A binder to TagF, a type VI secretion system-associated protein from Rhodovulum, faces a site where hydrophobic side chains lie among charged ones, spread over helices, loops and a strand. Covering the former releases water favorably, but covering the latter is costly unless they receive polar partners. Nothing described here has been made or assayed, so all structures and effects on binding are predictions.

Target sequence: MTPATGYFGKIPSAGNVVTQGVPGLVRIALERWMTAHLATRAAWPGCWPRTGLRATLDLEKGTLTALILPSRDRSRRPFPLACCRMPGLDWEAADRWCDGALPTAQAATAGALSPASLGAALAALPVLSGDSPEPGLWVANPPAAEDRPVAQILSDLMGPIGAV

Starting minibinder: DPKRKIREKAEELRRELRRLGGSDEDVDMIVDQFYDMANFYLDAAGDEFDEDEFDDYLQFKYDFGVSFLKLLIAHR

Predicted starting complex, target first:
């Protein structure tokens, strides 16, 4: 399978949610996951880790690694941006990919990239190889191998919703 | 008619958000986002549109909008 990049979410240069490169069924599952777990947190970007939330997700029709930042659209309505690499990677490769993607994701959420420029910039990132993906969430430290609800993991990584 | 479903659900959402004490600014923001994301979903579905899945999606986003307002009010 050839690696691919994509994104889903909001950027200030656009008036609505934008997406490129994420297959439709995977994008729908990603949207539902982000809405359920992250969308309210985008209203408090100061509570978001500065290096982004990092994830390897096993969604219904595929896996992906994502670097996820708080964002908003042109009208300042909050919703996160997920910059994605498909298929997902093992933790070490996923974390390196996210480090490489971070400046692009930050530029996008700062309003410096159009939807097309964001897609092109992600496609230009180094293609990394890795082993079988292992789903997990992290910021700086390797994800723990444990069965906890996503809400509890996020509370540990990012704090309570809206606490600060 | 999917567009009619969006309008009806959005107006239900607007009424509930106002009942919960949302400011005009917050209510408009949440309802506008509901419209935008619902229309995005509809456009992206194309020929694979399924009415029951769309009803579920609209309810899911409605519930999100209500929860979001409650958090905004709690953290003002």
């Amino acid at each position: 399978m050839t690696p691919a990049t994509g994104y889903f979410g909001k950027i200030p240069s656009a008036g609505n949610v934008v997406t490129q490169g994420v297959p439709g069924l995977v994008r729908i599952a990603l949207e539902r996951w982000m809405t359920a777990h992250l969308a309210t947190r985008a209203a408090w970007p100061g509570c978001w880790p500065r290096t982004g939330l990092r994830a390897t997700l096993d969604l219904e029709k595929g896996t992906l690694t994502a670097l996820i930042l708080p964002s908003r659209d042109r009208s300042r309505r909050p919703f996160p941006l997920a910059c994605c690499r498909m298929p997902g990677l093992d933790w070490e490769a996923a974390d390196r990919w996210c480090d490489g993607a971070l400046p692009t994701a930050q530029a996008a959420t700062a309003g410096a990239l159009s939807p097309a420029s964001l897609g092109a910039a992600l496609a230009a990132l180094p293609v990394l190889s890795g082993d079988s993906p292992e789903p997990g969430l992290w910021v700086a430290n390797p994800p723990a191998a444990e069965d906890r609800p996503v809400a509890q993991i996020l509370s540990d990584l990012m704090g309570p919703i809206g606490a600060v | 008619d999917p567009k009619r479903k969006i309008r009806e659900k959005a107006e239900e959402l607007r009424r509930e958000l106002r009942r919960l004490g949302g400011s005009d600014e917050d209510v408009d923001m949440i309802v506008d986002q509901f419209y935008d994301m619902a229309n995005f979903y509809l456009d992206a579905a194309g020929d694979e549109f399924d009415e029951d899945e769309f009803d579920d999606y609209l309810q899911f986003k409605y519930d999100f909008g209500v929860s979001f307002l409650k958090l905004l009010i709690a953290h003002r």

The 76-residue binder meets the site with its second and third helices. Mutations always refer to the binder, and each round modifies the best design so far.

The first round combines M29R+F40Y+Y57F+L72M. Binder M29 rests against target R77, F40 against target F8, V17, T19 and R27, and L72 against target W44, while binder Y57 hydrogen-bonds to target E31. The predicted outcome for binding is a steep decline. No reliable pose emerges, so the cause is uncertain, although bringing arginine toward arginine and removing a hydrogen-bonding hydroxyl are both plausible costs.

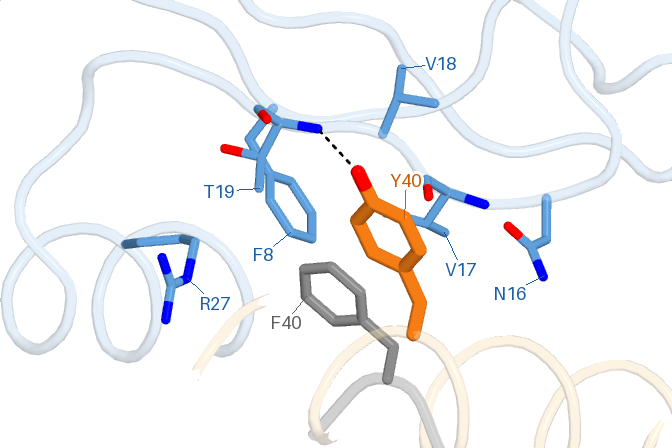
F40Y near target F8, V17, T19 and R27, with the old side chain gray, the new one orange and target residues blue. Dashes in these pictures mark polar contacts in a single prediction; the text follows the consensus of the predictions, so the two can differ.

Q33D+F40Y changes the same phenylalanine along with binder Q33, which hydrogen-bonds to target K10. In the model, the pair appears to compromise binding. D33 forms salt bridges with target K10 and R77 but approaches the like-charged target D73, and Y40 loses target T19 and R27. Repulsion or an awkward hydroxyl could outweigh the new ion pairs.

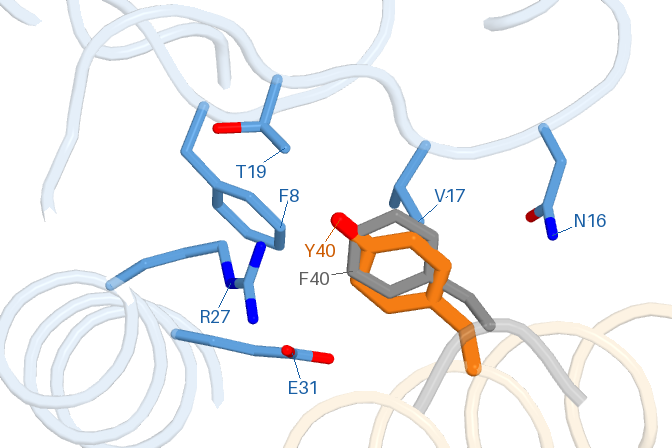
F40Y beside target F8, V17, T19 and R27.

Q33W+F64Q replaces that glutamine and binder F64, which covers target T35, A39 and T40. Predicted recognition of the target is much poorer, and the binder cannot be placed with confidence. Tryptophan may be too bulky near target K10, and glutamine too polar for the patch of methyl groups.

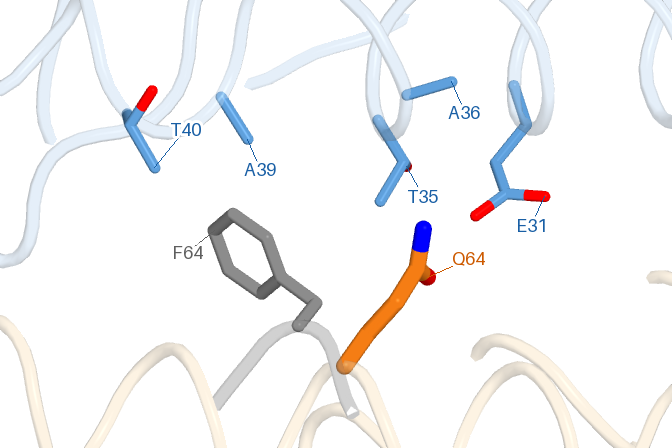
F64Q beside target T35, A39 and T40.

Q33E+M37L alters the partner of target K10 again, together with binder M37, which touches target V17 and F79. By prediction, this probably improves binding. E33 turns the hydrogen bond into a salt bridge, and L37 keeps target V17 while exchanging F79 for E31. Binder A44 also reaches target G24 and I28, and binder E48 reaches target L25. Charge pairing or closer seating could explain the gain, and both mutations are carried forward.

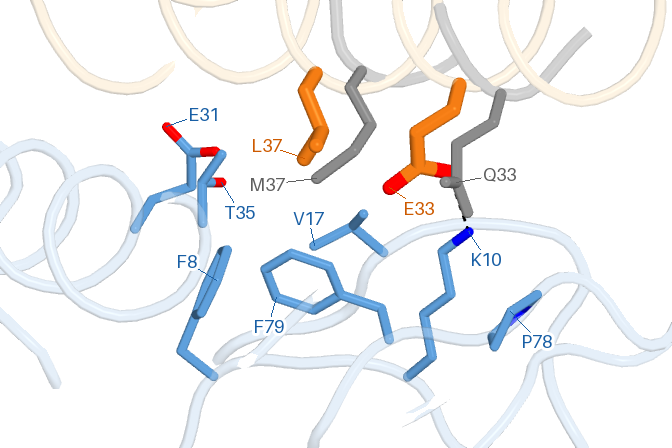
M37L and Q33E near target K10, V17, E31 and F79.

Next, E33Q+L72E changes the residue bridging to target K10 and the leucine against target W44. The computed result is a large decline in binding. Q33 returns to a hydrogen bond, while E72 only grazes target A43 and W44. Since glutamine served in the starting design, the likelier cost is a carboxylate replacing hydrophobic cover for the tryptophan.

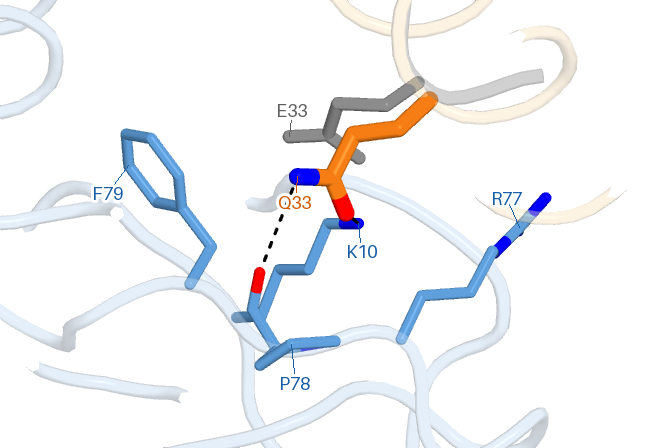
E33Q near target K10, R77 and P78.

In the round testing E48L+Y57R+F60L+K61R, binder E48 initially touches target L25, and F60 lies over target R32, T35 and A36. Binder Y57 and K61 both engage target E31, with K61 also hydrogen-bonding to target T35. The calculation suggests that these mutations severely compromise binding. No dependable pose is found, though losing two aromatic rings and placing an arginine near target R32 could unsettle the third helix.

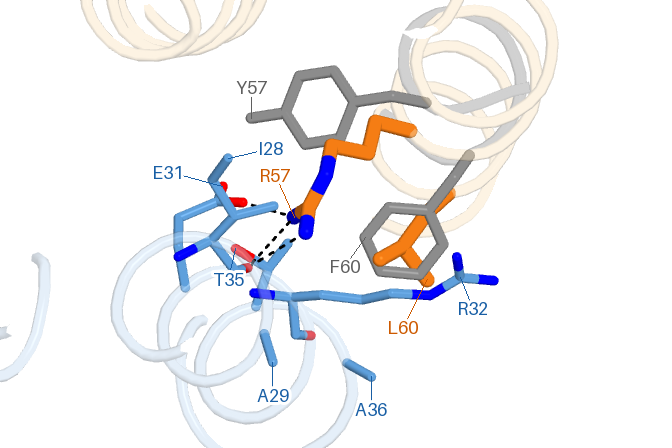
Y57R and F60L near target E31, R32, T35 and A36.

E33W+A44D replaces the glutamate paired with target K10 and the alanine against target G24 and I28. This variant is expected to recognize the target far less well. W33 leaves the lysine for target T35, and D44 gives up the alanine's contacts for a salt bridge with target R27. That bridge may not repay the cost of putting charge in a close, nonpolar spot.

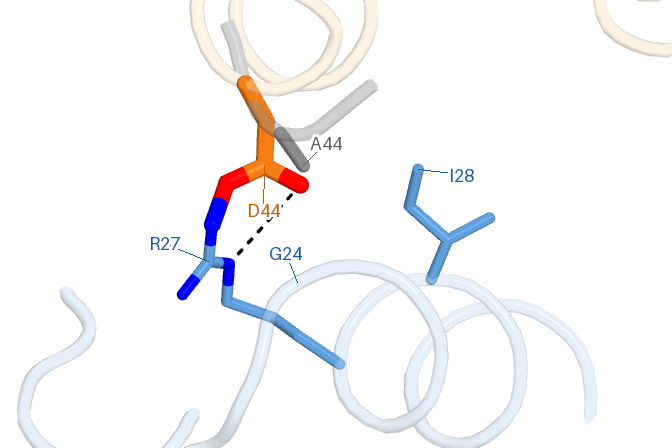
A44D beside target G24, R27 and I28.

K61N+F64Q alters the lysine bound to target E31 and T35 and the ring over target T35 and A39. It probably impairs binding greatly, according to the model, which yields no trustworthy pose. Asparagine is short and cannot form the salt bridge. Both variants containing F64Q fare badly, suggesting a need for hydrophobic bulk there, although neither isolates it.

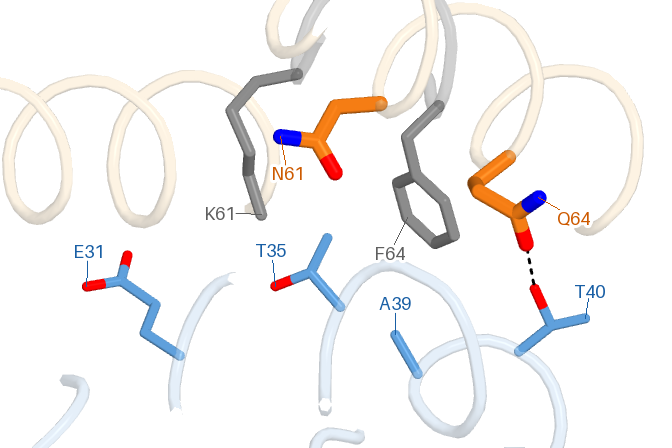
F64Q and K61N near target E31, T35 and A39.

With M29Y+L37I, the residues changed are those touching target R77 and target V17 and E31, respectively. The modelled outcome is a sharp fall in binding. Both replacements keep those partners, yet binder F68 and L72 lose target W44. The local contacts do not explain this, though β-branched isoleucine suits helices less well than leucine.

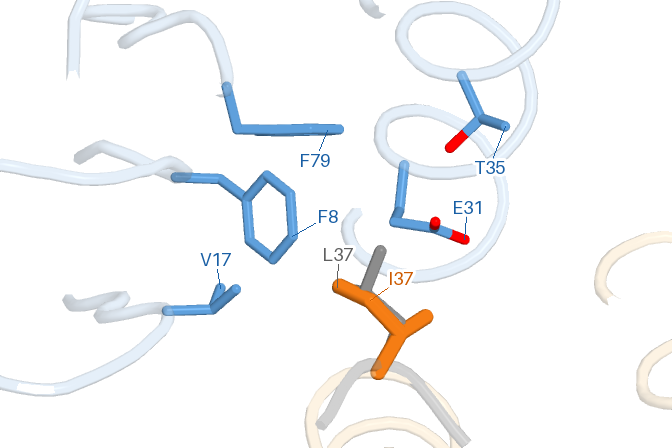
L37I near target V17, E31 and F79.

D36N+A44I+F68W+L72S spans both helices. Binder D36 touches target N16, and A44 target G24 and I28, while binder F68 covers target T40, A43 and W44, sharing the last with L72. Computationally, the combination appears to weaken binding greatly. N36 adds a backbone hydrogen bond with target N16, but I44 shifts to target T19, and neither W68 nor S72 holds target W44. Crowding at position 44 and an uncovered tryptophan may both contribute.

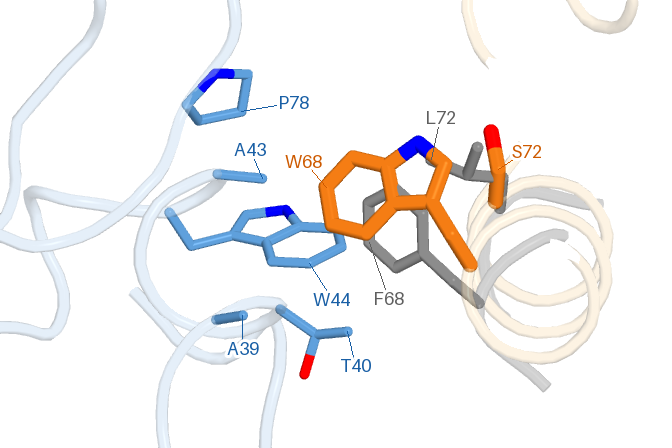
F68W and L72S near target T40, A43, W44 and P78.

E33N+F40M changes the salt bridge to target K10 and the ring against target F8, T19 and R27. Predicted recognition is better. N33 hydrogen-bonds to target K10 and the backbone of P78, and M40 adds target V17 to the ring's contacts. Binder D36 now bridges to target K10 and hydrogen-bonds to the backbone of V17, so the lysine keeps an acidic partner. This richer polar network may underlie the gain, and both mutations are retained.

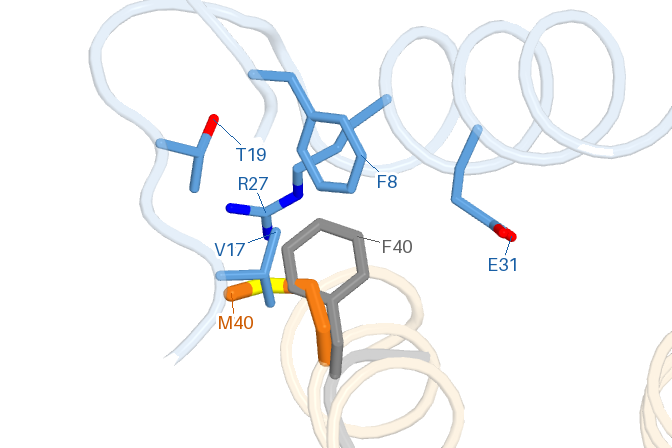
F40M beside target F8, V17, T19 and R27.

M40F+D43E+D56E+L71E then restores the ring in place of that methionine. Of the other binder residues, D43 bridges to target R27, D56 brushes target R32, and L71 touches target T40 and W44. The set probably makes little difference to predicted binding. F40 trades target T19 for E31, E43 loses its bridge, E56 gains one with target R32, and E71 keeps only target T40. Gains and losses may cancel, and the best design so far stands.

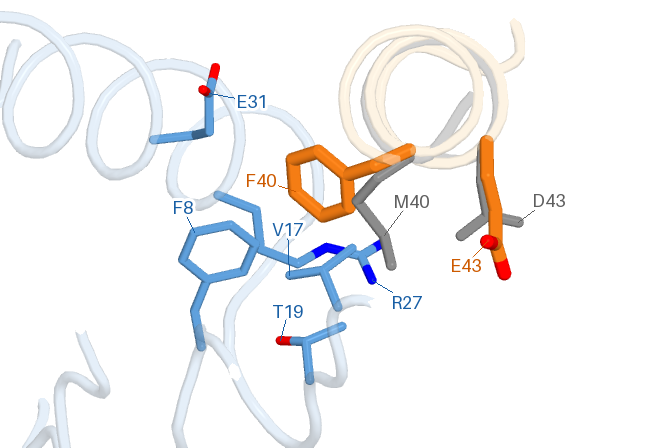
M40F and D43E near target F8, V17, R27 and E31.

K61R+H75N exchanges the lysine engaging target E31 and T35 and the histidine against target W44 and G162. The predicted outcome is a decline. R61 preserves the salt bridge and hydrogen bond but fits less closely against target T35, and N75 loses target G162. Slightly looser packing at either position could be responsible.

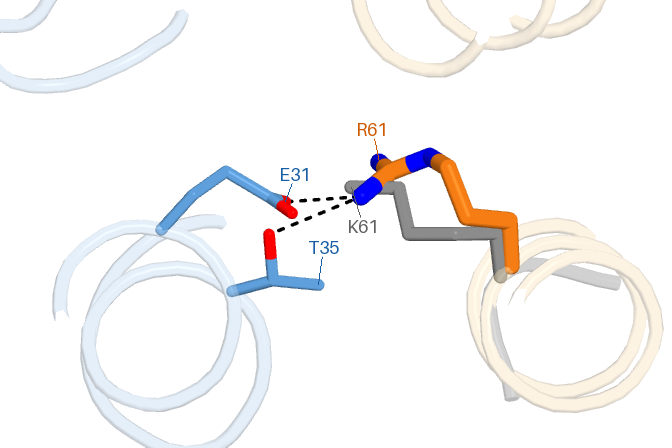
K61R beside target E31 and T35.

A45Y+H75Y enlarges that histidine and an alanine that only skims target I28. In the model, this appears to compromise binding. Y45 reaches target I28 and Y75 keeps the histidine's partners, but binder M40 and A44 lose target R27, and binder E48 loses target L25. The added bulk may push the second helix away.

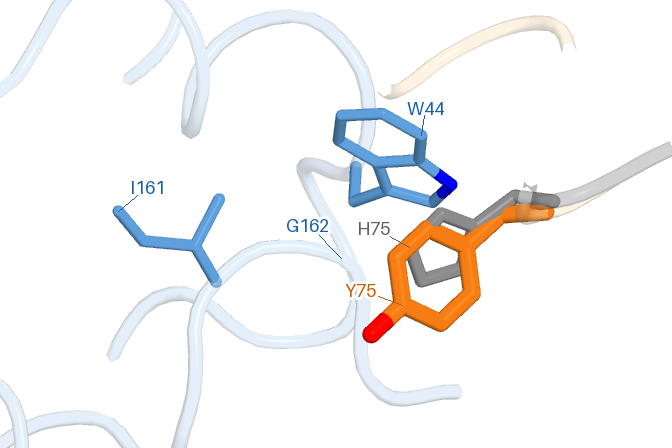
H75Y beside target W44, I161 and G162.

E53K+D55L+L71E+I73K lies in the third helix. Of these binder residues, only L71 has steady contacts, with target T40 and W44. Recognition by this variant is predicted to be better, and all four mutations are kept. E71 touches only target T40 and the others still make no lasting contact, while binder D56 bridges to target R32 and M40 reaches target E31. The direct contacts explain little; a less negative surface or a steadier helix may help.

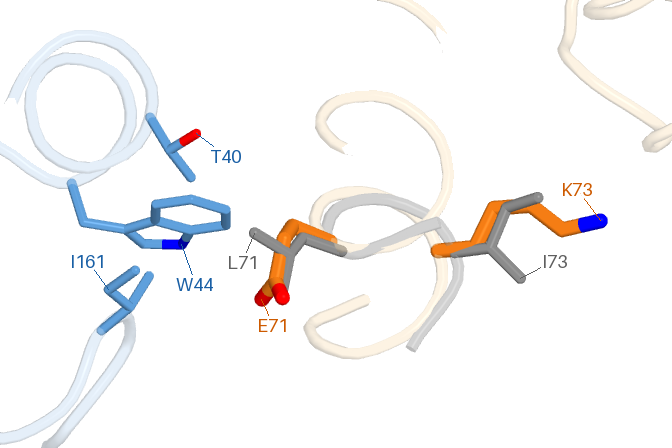
L71E and I73K, with target T40, W44 and I161.

D36S+Y57T replaces the aspartate bound to target K10 and the V17 backbone and the tyrosine hydrogen-bonded to target E31. By the calculation, it probably impairs binding severely. S36 hydrogen-bonds only to target N16, T57 scarcely reaches target R32, and binder K61 loses its hydrogen bond to target T35. The shorter side chains seem unable to sustain either polar network.

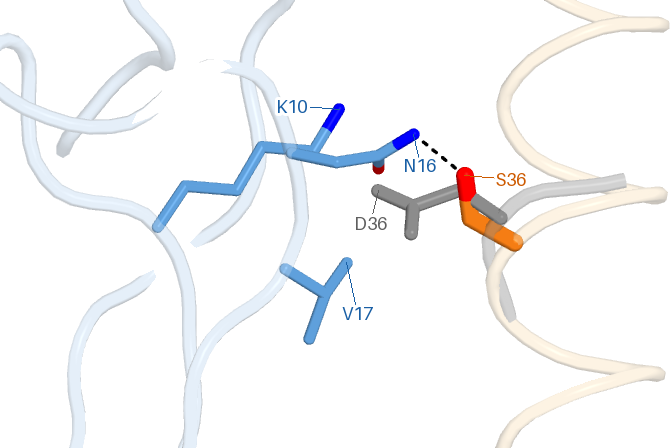
D36S beside target K10, N16 and V17.

The best design overall is therefore the one obtained with E53K+D55L+L71E+I73K. It also carries Q33N+M37L+F40M relative to the start, and its predicted binding is far better, with a confidently modelled interface.

Final sequence: DPKRKIREKAEELRRELRRLGGSDEDVDMIVDNFYDLANMYLDAAGDEFDEDKFLDYLQFKYDFGVSFLKELKAHR

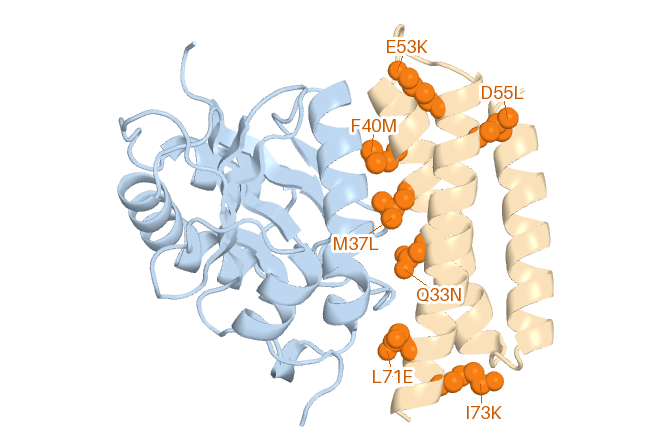
The final complex, with the target pale blue, the binder pale orange and side chains that differ from the start as orange spheres.

Because mutations always come in groups, preferences at single positions remain inferences. On the binder's second helix, the predictions favor N33 and D36 as polar partners for target K10 and the V17 backbone, with M29 and D32 against target R77. They favor leucine at 37 and methionine, or possibly phenylalanine, at 40 over the target's hydrophobic F8, V17 and F79, and a small alanine at 44 against target G24 and I28.

On the third helix, they favor Y57 and K61 for target E31, an acid at 56 for target R32, phenylalanines at 60, 64 and 68 along the target helix from R32 to A43, and L72 and H75 against target W44. Binder position 71 tolerates charge. The changes to avoid, on these predictions, are tryptophan at 33, tyrosine at 40, bulk or charge at 44, polar residues at 64 or 72, and shorter side chains at 36, 57 or 61.